# Side chains at the interface: a minibinder for the exodeoxyribonuclease VII small subunit

Target, the small subunit of bacterial exodeoxyribonuclease VII: MSAKKNTEPGYREATEEIDAILNRIEDSREIDVDALADDVERAAELLQICGDRLKKAELRVQEVAERLVSEDEANDPDAESENP

Starting minibinder, 76 residues: SPDVRRAISTVEWVIGTVEILIPVFPPKDQREIRAALAKIKKEFSELKKQPGATSKDYAMIIVKLIKLIGDYIPKN

Folding the sequences together gives this model.
């Protein structure tokens, strides 16, 4: 029994695999419903991976934006703001 | 048919998965996703009323559901 424990696919790899799965389903003239269920489970897993990455990235952007606002007074402004 | 029943069950599972994923998106996107999901659910309901609907018809509903979420995932 092999376990898939070492790494999950990266964000780009996951989006590419989702697209490949969807193209396969769309291009198929006849549907094998057992294969469909397997593909759908994989696509859903990949979507969860992407969703988790999006949530983490969004929280990080908000935190950085809040820090930058606080640091505007710390004499390190946007260079474009300093040089009209 | 048993294939169609299996396809219907798969659509239902995907709808639940989409609903679980909605909270990971910004609130503005969540509203848009929920609105689009409601339209796809209506399409699914109408499809179930058609006696000639095939497993392919339901597979296309599944594609729409996955694309709905995928459209809000940034791609480079």
């Amino acid at each position: 029994m092999s376990a898939k424990k070492n790494t999950e696919p990266g964000y780009r790899e996951a989006t590419e695999e989702i697209d490949a799965i969807l193209n396969r389903i769309e291009d198929s003239r006849e549907i094998d419903v057992d294969a469909l269920a397997d593909d759908v489970e994989r696509a859903a897993e990949l979507l969860q991976i992407c969703g988790d990455r999006l949530k983490k990235a969004e929280l990080r952007v908000q935190e950085v934006a809040e820090r930058l606002v606080s640091e505007d007074e710390a004499n390190d402004p946007d260079a474009e703001s300093e040089n009209p | 048919s048993p294939d169609v029943r299996r396809a219907i069950s798969t659509v239902e599972w995907v709808i639940g998965t989409v609903e679980i994923l909605i909270p990971v998106f910004p609130p503005k996107d969540q509203r848009e996703i929920r609105a689009a999901l409601a339209k796809i659910k209506k399409e699914f309901s109408e499809l179930k009323k058609q006696p000639g609907a095939t497993s392919k018809d339901y597979a296309m509903i599944i594609v729409k559901l996955i694309k709905l979420i995928g459209d809000y995932i940034p791609k480079n």

The site was a largely helical, hydrophobic strip of the target that included L22, I25, I31, V33, L36, V40, L47 and L54, bordered by the acidic D19, E26 and D34. The binder lay against it with helices 1 and 3. All structures and shifts in binding described here came from computation, with none measured in the laboratory.

Each mutant carried an edit to the binder and was compared with the template, meaning the best design up to that point.

## 1. T10->L

T10->L, in helix 1, was predicted to be beneficial. Threonine had rested against target V40, whereas leucine reached target L36 and A37, and binder I62 lost its own contact with L36. A larger, fully nonpolar side chain probably covered this hydrophobic patch better. The mutant became the template.

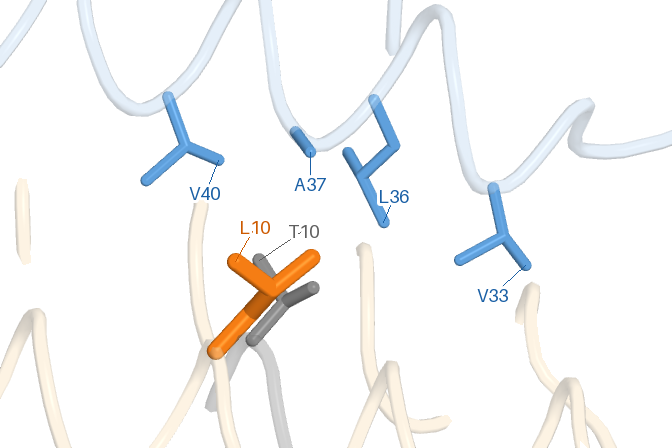
T10->L, with the old side chain in gray, the new one in orange, and target V33, L36, A37 and V40 in blue. In every panel, a dashed line is a polar contact in that particular model; only those that persist from model to model count as bonds in the text.

## 2. A59->I

In helix 3, A59->I was expected to hurt badly. Alanine had nestled against target I31 and L36, but with isoleucine the complex could not be modelled reliably. Crowding is a plausible cause, although there were no trustworthy new contacts to inspect. The template kept A59.

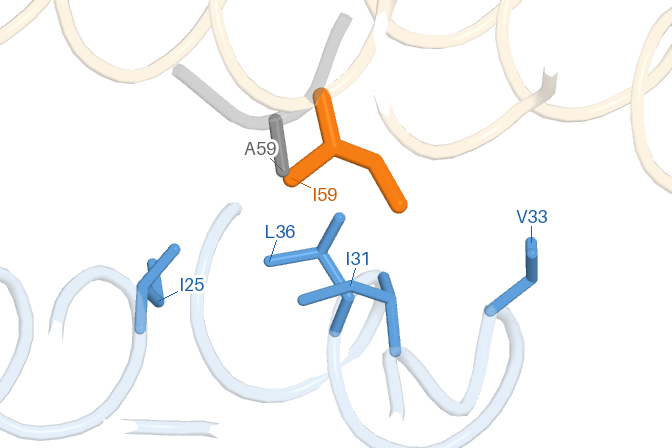
A59->I beside target I25, I31, V33 and L36.

## 3. R6->A

R6->A was predicted to be deleterious and was dropped. This helix 1 arginine had touched target V33 and formed a salt bridge with target D34, while alanine only grazed V33. The edit removed both charge and reach, so either loss may have mattered.

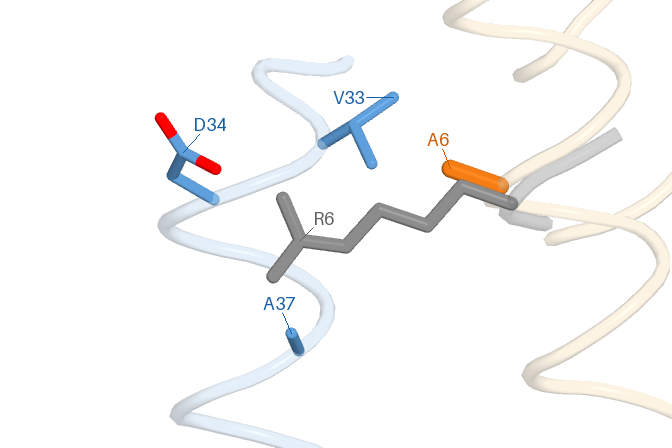
R6->A with target V33, D34 and A37.

## 4. D3->M

Near the start of helix 1, D3->M was expected to hurt. Both side chains met target V33, so the extra hydrophobicity found no new partner. A distant salt bridge between binder K75 and target D19 also disappeared, with no obvious link to the edit. D3 stayed.

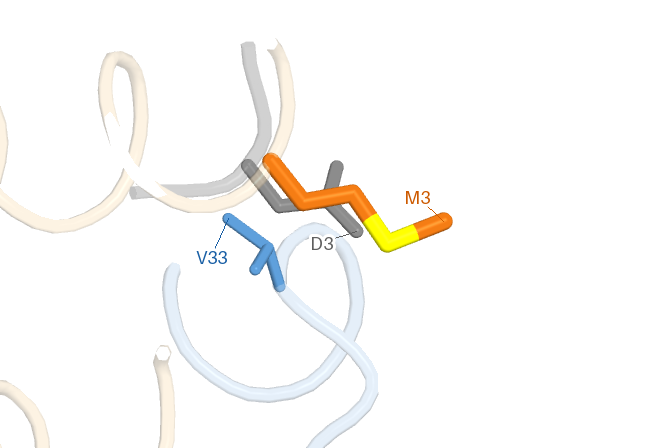
D3->M next to target V33.

## 5. V24->T

The prediction for V24->T, late in helix 1, was deleterious. Valine had lain against target G51 and K55, but threonine held no lasting contact. The two are similar in shape, which suggests that trading a methyl for a hydroxyl spoiled a nonpolar fit. Valine was retained.

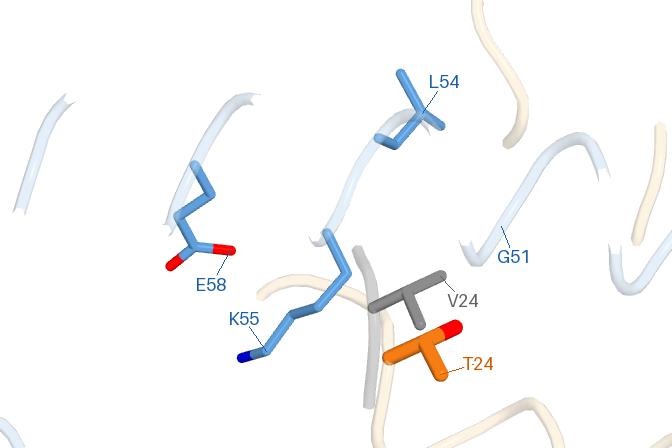
V24->T with target G51, L54, K55 and E58.

## 6. I20->E

I20->E was expected to help, and it joined L10 in the template. Isoleucine at this helix 1 position had made no consistent target contact, and glutamate merely brushed target Q48. A charged group may have suited the edge of the interface better, but the contacts explain little of the gain.

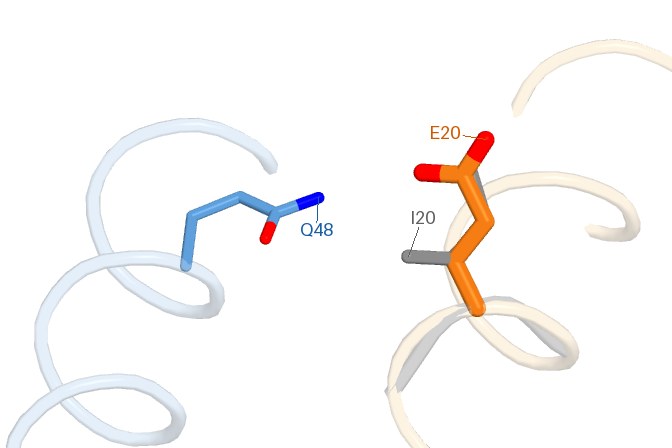
I20->E near target Q48.

## 7. T17->Y

T17->Y, also in helix 1, was predicted to be deleterious. Threonine had touched target A44. Tyrosine kept that contact and hydrogen-bonded to the A44 backbone and to target Q48. Elsewhere, binder V24 and I62 picked up target K55 and L36, respectively, while binder W13 lost target E41. Accommodating the ring may have cost more than the new bonds repaid, so that added contacts brought no advantage. T17 remained.

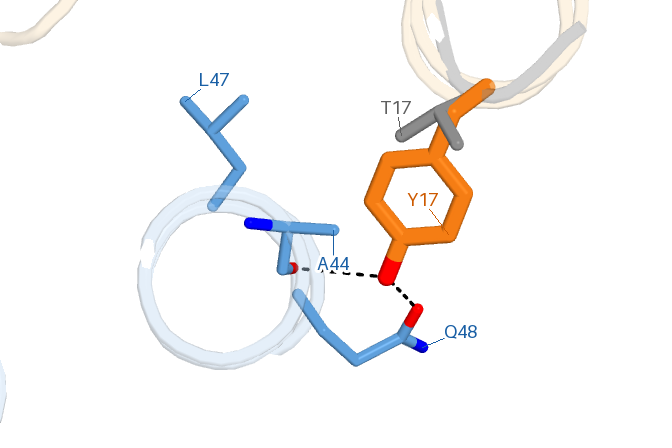
T17->Y alongside target A44, L47 and Q48.

## 8. A59->V

A59->V was predicted to be strongly deleterious and was discarded. Alanine's fit against target I31 and L36 again gave way to a complex with no dependable arrangement. Valine and isoleucine both branch close to the backbone, and their shared result suggests too little room for such bulk.

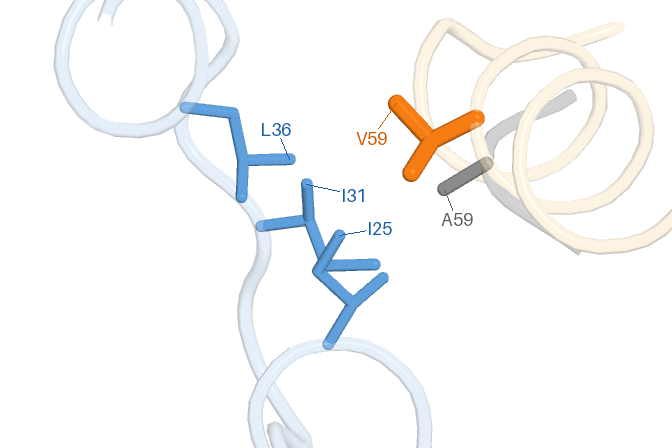
A59->V with target I25, I31 and L36.

## 9. D3->F

D3->F was expected to hurt, leaving the template unchanged. Phenylalanine touched target V33 as aspartate had, and binder V24 gained a contact with target G51, so the contacts offer no clear cause. Aspartate often stabilizes the start of a helix, a role that neither phenylalanine nor methionine would be likely to fill.

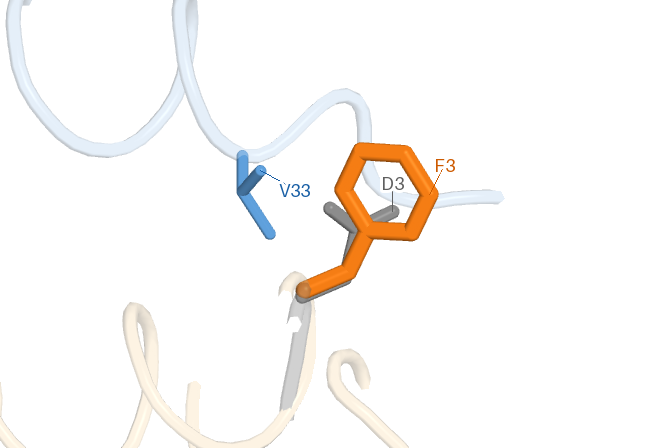
D3->F beside target V33.

## 10. D71->P

In helix 3, D71->P was predicted to be deleterious. Neither residue engaged the target consistently. Proline lacks the backbone amide hydrogen that a helix relies on, so it may have disturbed the segment carrying binder I69 and I73. The edit was not kept.

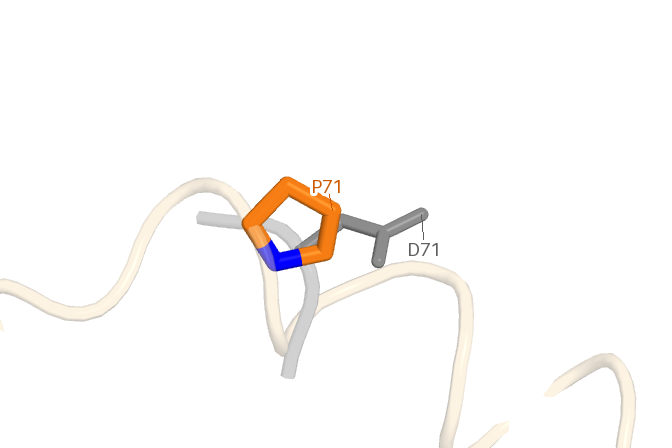
D71->P, with no target residue close enough to be drawn.

## 11. P74->K

At the end of helix 3, P74->K was predicted to be beneficial. Proline had touched target L54 and made a backbone hydrogen bond to target Y11. Lysine instead lay along target T15 and formed a salt bridge with target D19. The backbone of binder I73 took over the bond to Y11, while binder V24 and I66 gained target G51 and A43, respectively. Charge pairing probably contributed, though removing proline may also have let the backbone settle. K74 entered the template with L10 and E20.

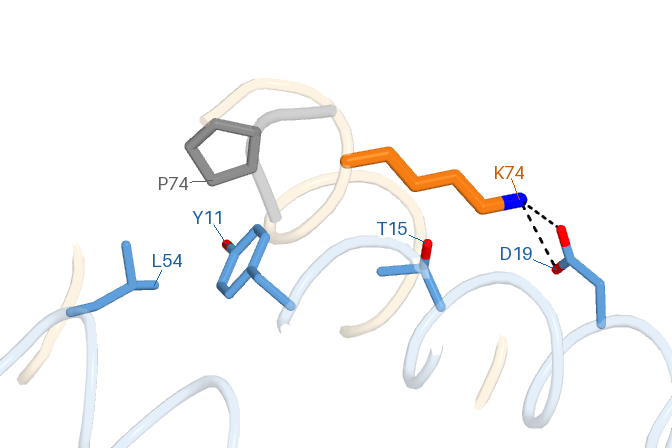
P74->K among target Y11, T15, D19 and L54.

## 12. G70->L

G70->L was predicted to be neutral. In helix 3, glycine had only skimmed target L47, whereas leucine reached target T15 and I18. However, binder I66 lost target A43 and binder I73 lost target L47. The gains and losses may have cancelled, and the template kept glycine.

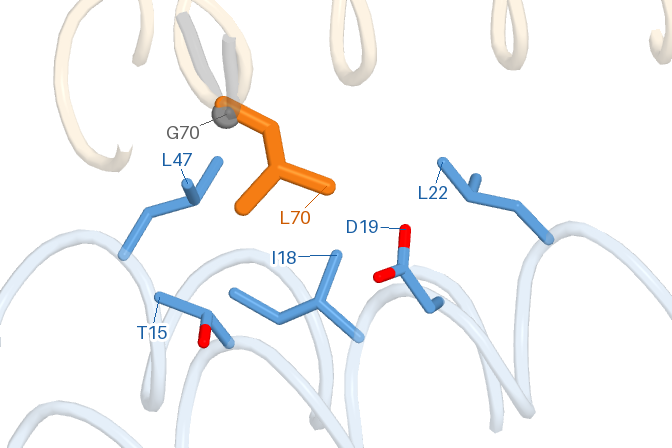
G70->L with target T15, I18, D19, L22 and L47.

## 13. I73->M

I73->M, in helix 3, was expected neither to help nor to hurt. Methionine preserved the backbone hydrogen bond to target Y11 and the contacts with target Y11, L47 and C50, and it added target L54. Either hydrophobic side chain seemed adequate, and I73 stayed.

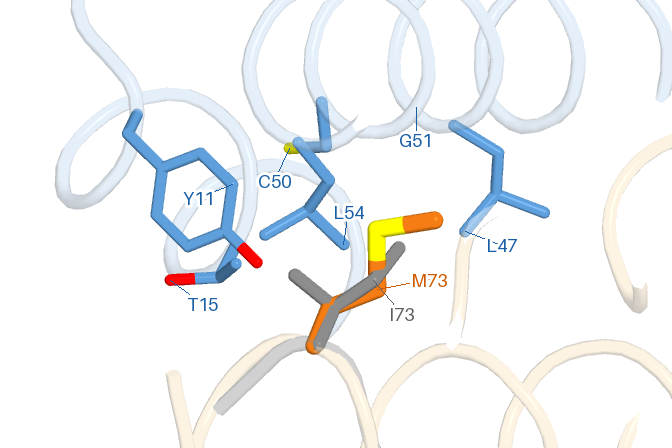
I73->M amid target Y11, L47, C50 and L54.

## 14. S55->V

The prediction for S55->V, early in helix 3, was neutral. Valine kept serine's contact with target I31 and added target V33. Meanwhile, binder L21, V24 and A59 lost target Q48, G51 and I31, respectively, perhaps offsetting the local gain. The edit was not carried forward.

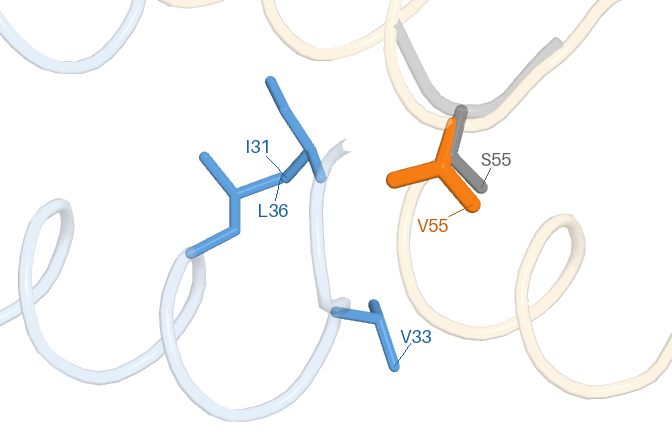
S55->V near target I31, V33 and L36.

## 15. L10->M

L10->M was expected to make little difference. Methionine met target L36 and A37, as leucine had, and extended to target V33. Leucine apparently already supplied the nonpolar bulk that this patch rewarded, and it remained in the template.

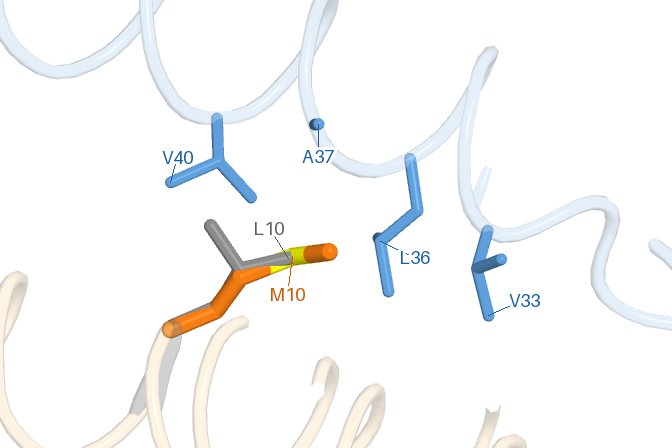
L10->M with target V33, L36, A37 and V40.

## 16. T17->I

T17->I was predicted to be neutral and was not adopted. Both residues sat against target A44, although binder V24 lost target G51. Taken with the tyrosine mutant, this suggests that modest size mattered more here than threonine's hydroxyl.

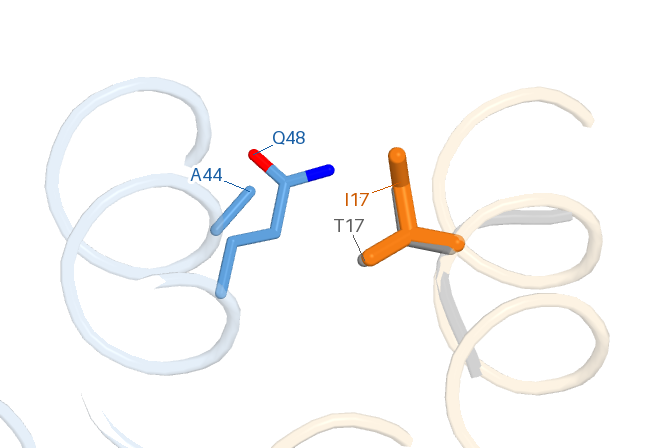
T17->I beside target A44 and Q48.

## The final design

The best design overall was mutant 11, carrying T10->L + I20->E + P74->K. It was predicted to be far better than the start, and its interface was modelled with confidence.

Final sequence: SPDVRRAISLVEWVIGTVEELIPVFPPKDQREIRAALAKIKKEFSELKKQPGATSKDYAMIIVKLIKLIGDYIKKN

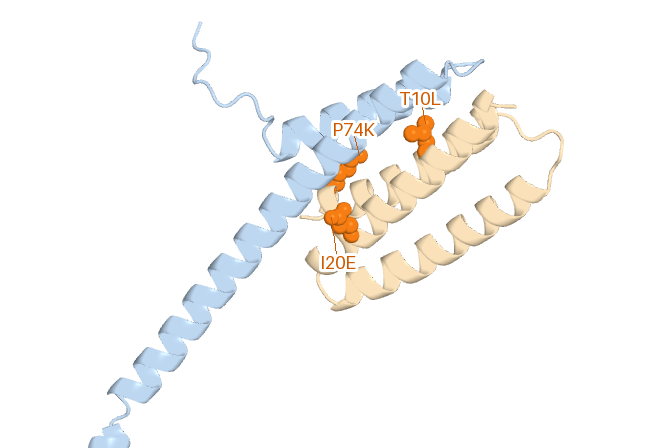
The whole final complex, with the target in pale blue, the binder in pale orange, and the edited side chains L10, E20 and K74 as orange spheres.

## What this target wants from a binder

The predictions favored a hydrophobic face spread over two helices. In helix 1, binder L10, W13, L21 and V24 followed the target from L36 to L54. In helix 3, binder I62, V63, I66, I69 and I73 covered a surface including target L22, V40, L47 and Y11. Leucine or methionine suited binder position 10, isoleucine or methionine suited 73, and valine outperformed threonine at 24. Position 59 did best with small alanine, and 17 accepted threonine or isoleucine.

Around that face, the predictions favored positive charges opposite the target's acids, with binder R6 at target D34 and binder K74 at target D19. Binder K67 also paired with target E26, and binder K56 hydrogen-bonded to the target backbone at I25, E26 and S28, although neither lysine was varied. At peripheral binder positions 3 and 20, acidic residues fared better than the hydrophobic alternatives.

Above all, the predictions argued against branched bulk at binder position 59. They also disfavored tyrosine at 17, proline at 71 and trimming R6 to alanine. Extra nonpolar contact at 55 or 70 brought no predicted benefit.